The target was a phosphoribulokinase/uridine kinase domain-containing protein.

Target sequence: MSQVHRSVSTWQQPTPPAGSSARTALLAQVADRVLALGGHRLRIAVDGFTASGKTSFGHELAERIAAAGRPVLRASLDDFKKPWKDRHRYDRESGAGYYRNAFDYRAVTELLLEPAGPRGSGECVLCGIDPLTQIDHSAVITAAAPDAVLVVDGVFAFRPEINEHWDLRIWLEVDAELSVRRGAERDQDWAGSAAESIHRDRYLVAERVYLAEVDPRGLAEIVIDNSVFDQPRLLA

Starting nanobody, numbered sequentially along the chain: QVQLVESGGGLVQPGRSLRLSCAASGYNLGKMITAWYRQAPGKQRELVASISVVGRTDYADSVKGRFTISRDNGKNTVYLQMNSLKPEDTAVYYCNVEELPYWGQGTQVTVSS

All structures and effects described here were computed rather than measured, and each comparison rests on how a predicted interface was rated.

## Candidate 1: Y27H and S52I

In the starting nanobody, which served as the template, Tyr27 in CDR1 lay against target Ala191 and Ser52 in CDR2 against target Thr133. With Y27H and S52I, computed binding went down. The model could not place the binder reliably, so the new contacts were unknown, and either substitution could have been responsible.

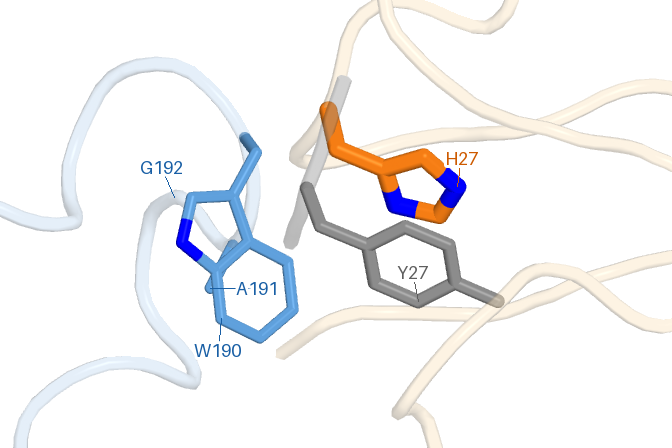
Y27H near target Trp190, Ala191 and Gly192, with the old side chain in gray, the new one in orange and target residues in blue. Throughout, dashed lines are the polar contacts of just the one model drawn; a bond that most other predictions lack is treated as absent in the text.

## Candidate 2: S52D

S52D alone put a carboxylate where the binder's serine had touched target Thr133. The candidate ranked worse and had no dependable binding geometry. The site may have had little tolerance for added bulk or charge.

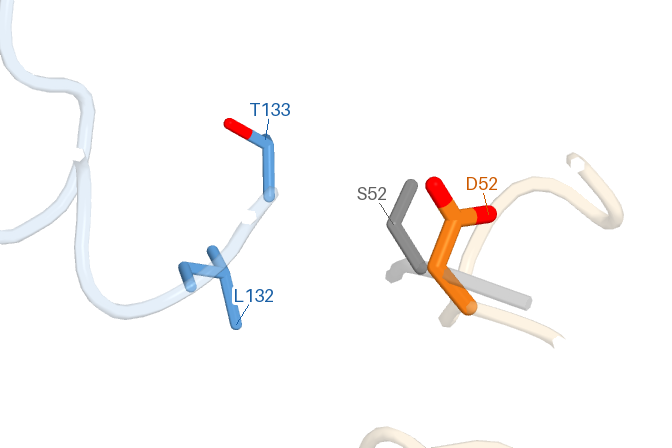
S52D beside target Leu132 and Thr133.

## Candidate 3: Y27T and S52Q

Y27T removed the ring that met target Ala191, while S52Q lengthened the side chain beside target Thr133. Predicted affinity fell, and the arrangement of the complex became uncertain. Hydrophobic, acidic and neutral polar replacements for binder Ser52 had now all accompanied losses, suggesting a size limit, although only aspartate had been tested alone.

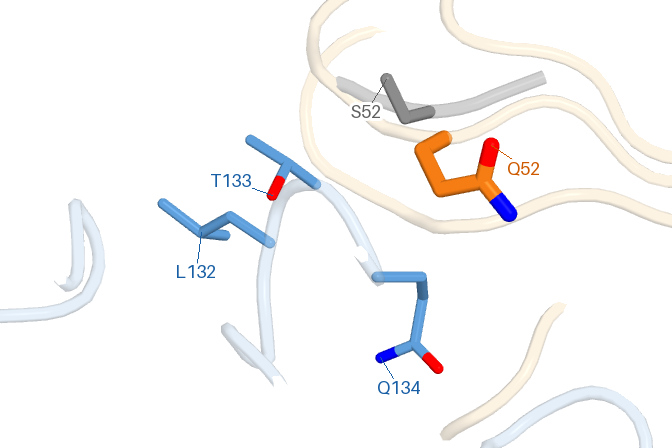
S52Q with target Leu132, Thr133 and Gln134.

## Candidate 4: V97Y and P101Y

V97Y and P101Y introduced tyrosines into CDR3, where Val97 had grazed target Trp84 and Arg87, and Pro101 had scarcely reached target Glu93. Computed binding was essentially unchanged, and the template was retained. Binder Tyr97 rested on target Trp190 and hydrogen-bonded to its backbone, while binder Tyr101 lay against target Arg202. These added contacts brought no net benefit.

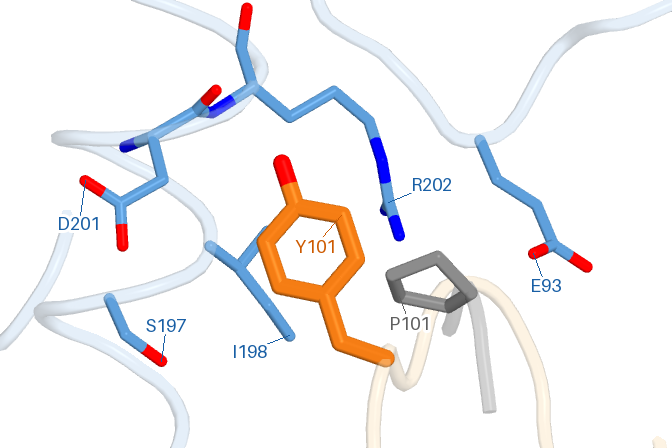
P101Y among target Glu93, Ile198, Asp201 and Arg202.

## Candidate 5: M32E

Met32 in CDR1 leaned on target Trp190, and M32E exchanged it for an acid of similar length. The result was a poorer predicted binder that could not be docked with confidence. Glutamate is costly to strip of water, so it probably suited this aromatic surface less well than methionine.

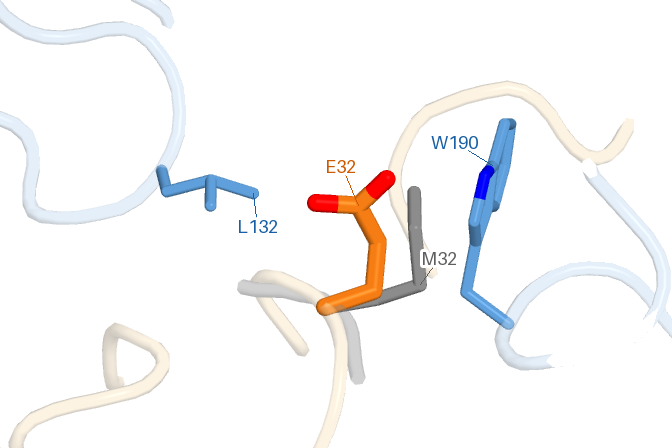
M32E near target Leu132 and Trp190.

## Candidate 6: V53T

V53T swapped a methyl group for a hydroxyl in CDR2, where valine had only brushed target Leu132. The modelled interface improved, and this candidate became the template.

Binder Thr53 itself made only glancing contact with target Leu132 and Thr133. Elsewhere, binder Tyr27 gained a hydrogen bond to the backbone of target Trp190, and binder Leu100 and Pro101 settled against target Ala191 and Ala194, respectively. Binder Val2, Lys31 and Tyr37 lost their respective packing against target Ala194, Trp190 and His88. The local contacts did not explain the gain, which may have come from a subtle reseating of the binder.

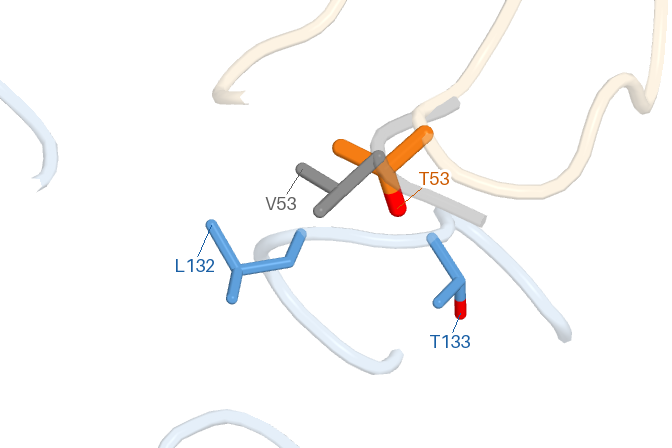
V53T beside target Leu132 and Thr133.

## Candidate 7: M32L and Y102V

In the new template, binder Met32 touched target Leu132 and Trp190. Tyr102 in CDR3 hydrogen-bonded to the target backbone at Ala191, Ser193 and Ala194 and to the Ser193 side chain, and also rested on Ala194. When M32L and Y102V were combined, predicted affinity fell.

Binder Leu32 kept only the contact with target Trp190, and binder Val102 had no stable partner. Other contacts came and went, with binder Ser52 and Glu98 losing hydrogen bonds. Removal of the tyrosine's polar network was a plausible cause, but was not tested separately.

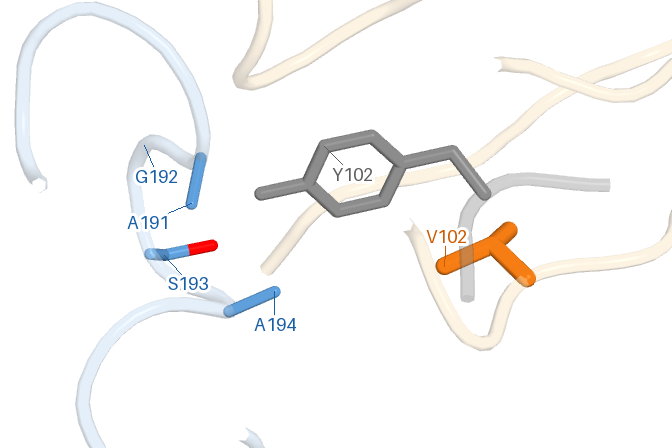
Y102V with target Ala191, Gly192, Ser193 and Ala194.

## Candidate 8: V54N

V54N placed an amide in CDR2 where valine had rested on target Thr133. The modelled interface deteriorated. Asparagine kept that contact, and binder Thr53 and Arg56 gained hydrogen bonds to the target backbone, while binder Asn96 lost its bond to target Arg87. This exchange did not clearly account for the decline.

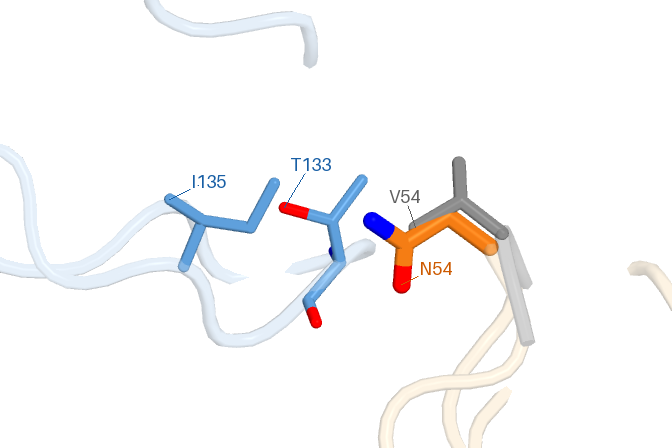
V54N near target Thr133 and Ile135.

## Candidate 9: V54L

V54L kept the side chain at target Thr133 hydrophobic but lengthened it. Computed binding went down sharply, and no trustworthy placement emerged. Leucine and asparagine both branch farther from the backbone than valine, so the position may have favored valine's compact, beta-branched shape.

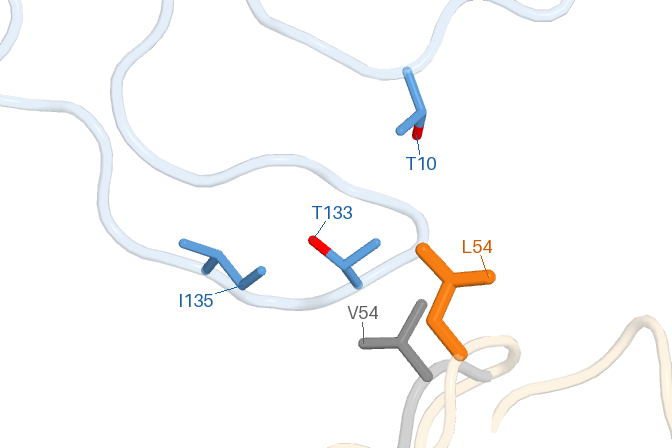
V54L with target Thr10, Thr133 and Ile135.

## Candidate 10: A35T and L100D

A35T enlarged a CDR1 residue with no persistent target contact in this template, and L100D replaced a CDR3 leucine nestled against target Trp190, Ala191 and Ile198. The candidate ranked far worse, with its binding mode unresolved. A carboxylate in that nonpolar patch was a likely liability, though the threonine could also have contributed.

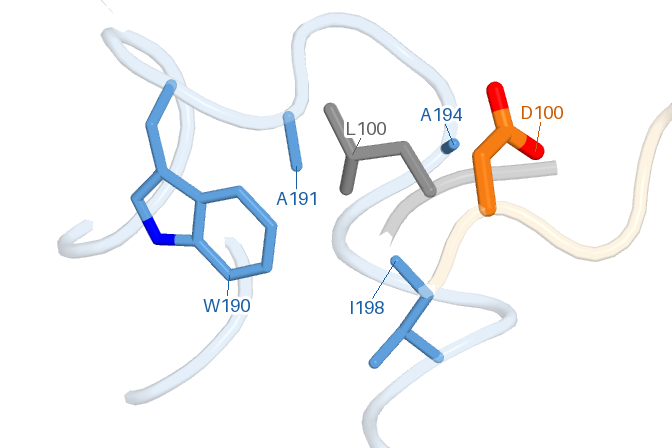
L100D among target Trp190, Ala191, Ala194 and Ile198.

## Candidate 11: D58T

Asp58 in CDR2 made marginal contact with target Lys85, and D58T removed its charge. Predicted affinity stayed about level, so the substitution was not adopted. Threonine had no lasting target contact, suggesting that the aspartate contributed little in this template.

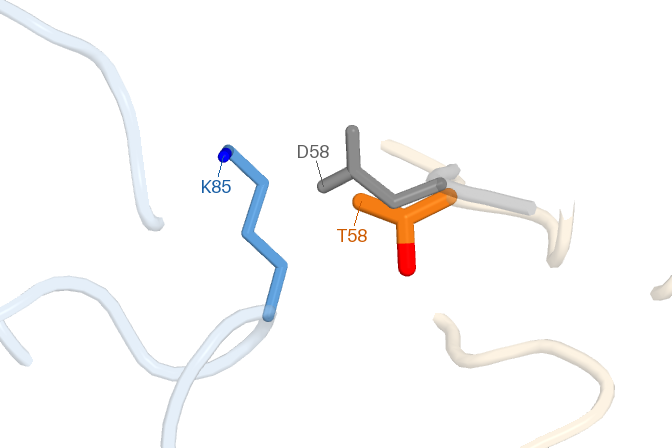
D58T near target Lys85.

## Candidate 12: N96L

N96L replaced a CDR3 amide, hydrogen-bonded to target Arg87, with a hydrocarbon of similar size. The candidate ranked about the same, leaving the template in place. Leucine found no steady partner, and binder Glu98 also lost its hydrogen bond to target Trp84. These bonds apparently offered little net benefit, perhaps because water could satisfy the same groups.

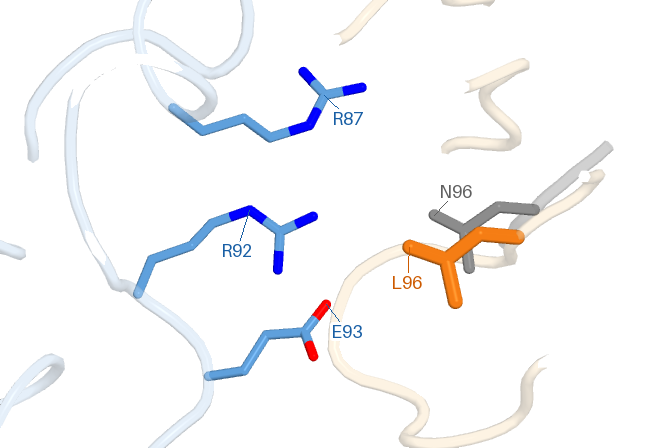
N96L with target Arg87, Arg92 and Glu93.

## Candidate 13: R56E and Y102H

R56E reversed the charge of a CDR2 residue lying on target Ile135, and Y102H replaced the tyrosine bonded to target Ala191, Ser193 and Ala194. Together they gave a poorer predicted binder.

Binder Glu56 only skimmed target Thr133 and Ile135, and binder His102 made no consistent contact. Nearby in CDR3, Asn96, Leu100 and Pro101 also lost interactions. Like valine, histidine did not reproduce the tyrosine's bonds, but that effect could not be separated from the charge reversal.

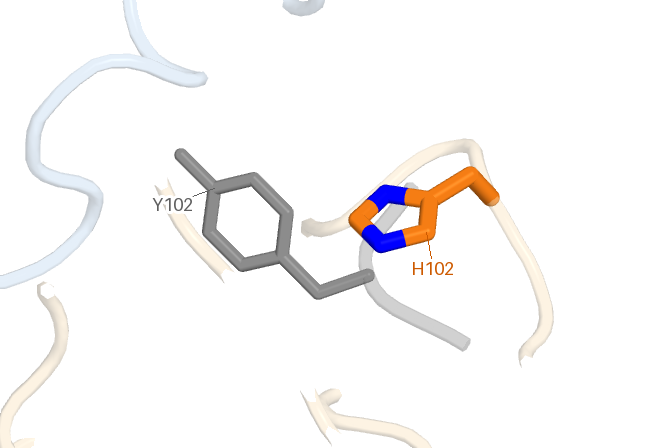
Y102H, with the old binder superimposed on the new pose and no target residue near enough to draw.

## Candidate 14: I33Y

Ile33 in CDR1 sat against target Trp84 and Gln134, and I33Y introduced a phenolic ring there. Predicted affinity fell steeply, and the model found no convincing orientation for the binder. The ring was probably too large for the space.

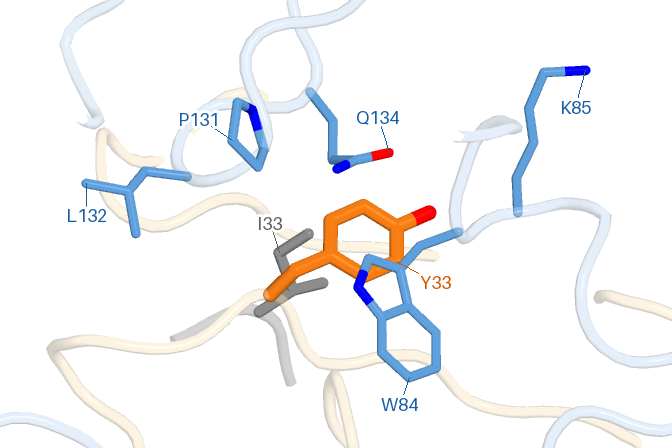
I33Y among target Trp84, Lys85, Pro131, Leu132 and Gln134.

## Candidate 15: M32Y and S52L

M32Y enlarged the residue touching target Leu132 and Trp190. S52L replaced the serine that, in this template, both touched target Thr133 and hydrogen-bonded to its backbone. The modelled interface deteriorated severely, and new contacts could not be assigned. Crowding at either site, or loss of the serine hydroxyl, might have been responsible.

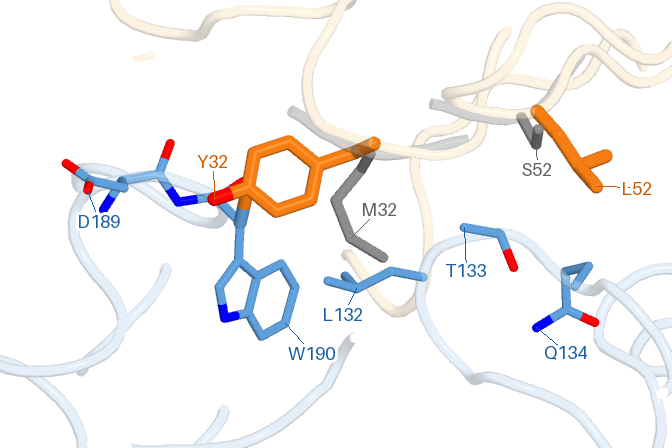
M32Y and S52L with target Leu132, Thr133, Gln134, Asp189 and Trp190.

## Candidate 16: I33F and E99M

I33F placed a ring where isoleucine had met target Trp84 and Gln134. E99M removed a CDR3 glutamate that touched target Trp84, formed salt bridges with target Arg92 and Arg202, and bonded to the latter through its own backbone. This was a much poorer predicted binder, without a reliable docking arrangement. The result echoed I33Y, consistent with aromatic crowding, although methionine's share was unknown.

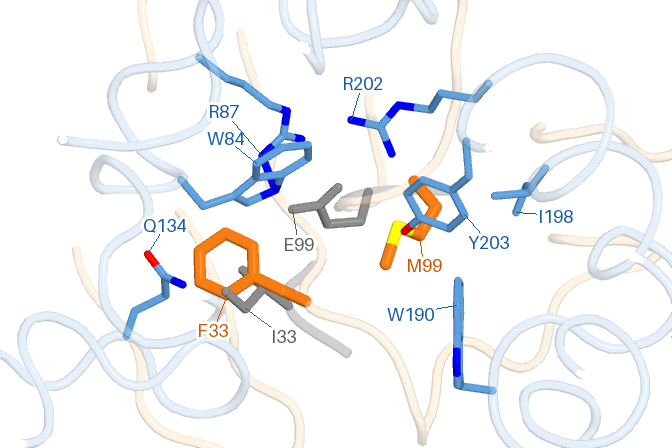
I33F and E99M with target Trp84, Gln134, Trp190 and Arg202.

## Candidate 17: I33P and E99G

I33P put proline in place of the isoleucine against target Trp84 and Gln134, while E99G deleted the side chain bridging target Arg92 and Arg202. Predicted affinity rose greatly, and both substitutions entered the template.

The binder shifted on the target. Its Pro33 retained the isoleucine's partners and added target Leu132, while its Gly99 backbone hydrogen-bonded to target Glu93. Binder Gly26 and Asn28 gained backbone-to-backbone bonds with target Ser193 and Trp190, respectively, and binder Val2 returned to target Ala194. Binder Tyr27 lost its bond to target Trp190, and binder Leu100 left target Trp190 and Ala191. Compact proline and flexible glycine may together have allowed a better fit, but neither was tested alone.

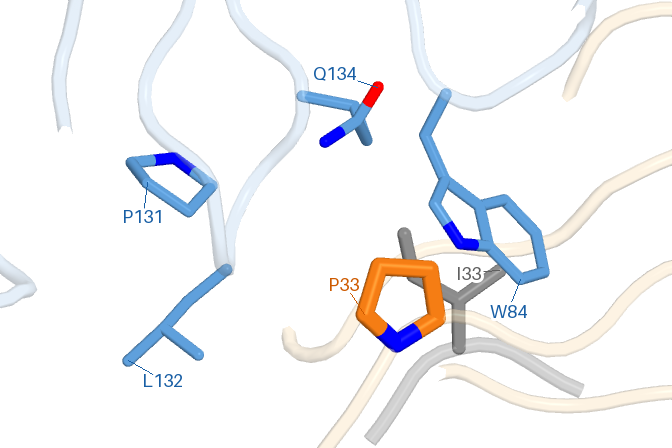
I33P among target Trp84, Pro131, Leu132 and Gln134.

## The final design

Candidate 17 was the best design overall, carrying I33P, V53T and E99G. It ranked far better than the starting nanobody, and its interface was predicted with moderate confidence.

Final sequence: QVQLVESGGGLVQPGRSLRLSCAASGYNLGKMPTAWYRQAPGKQRELVASISTVGRTDYADSVKGRFTISRDNGKNTVYLQMNSLKPEDTAVYYCNVEGLPYWGQGTQVTVSS

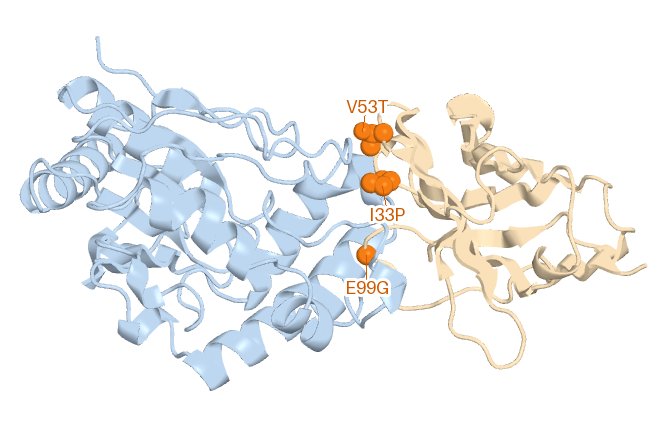
The final complex, with the target in pale blue, the binder in pale orange and the side chains that differ from the start as orange spheres.

## What the predictions favored

CDR1 and CDR2 carried much of the final interface. The predictions favored binder Tyr27, Asn28, Lys31 and a flexible, nonpolar Met32 around target Trp190, with the lysine also forming a salt bridge to target Asp189. Against target Trp84, Leu132 and Gln134, they favored compact proline at binder position 33, paired with glycine at 99. Along the target loop from Leu132 to Ile135, they preferred the binder's small Ser52 and beta-branched Thr53 and Val54, with Arg56 alongside.

Framework Tyr37 and Leu47 met target His88 and Lys85, and binder Glu98 took over the salt bridges to target Arg92 and Arg202, despite lying near the like charge of target Glu93. Binder Asp58 and Asn96 also made polar contacts, though both had been replaceable earlier. Binder Leu100 and Tyr102 were not among the final contacts, and candidates replacing them had ranked worse only as double substitutions, so the case for keeping them was tentative.

The predictions argued against an aromatic ring at binder position 33, an acid at 32 or 52, and leucine or asparagine at 54. Less directly, they also disfavored bulky residues at 52. They favored compact side chains at these close approaches, with CDR1 and CDR2 near enough to hydrogen-bond to the target's backbone.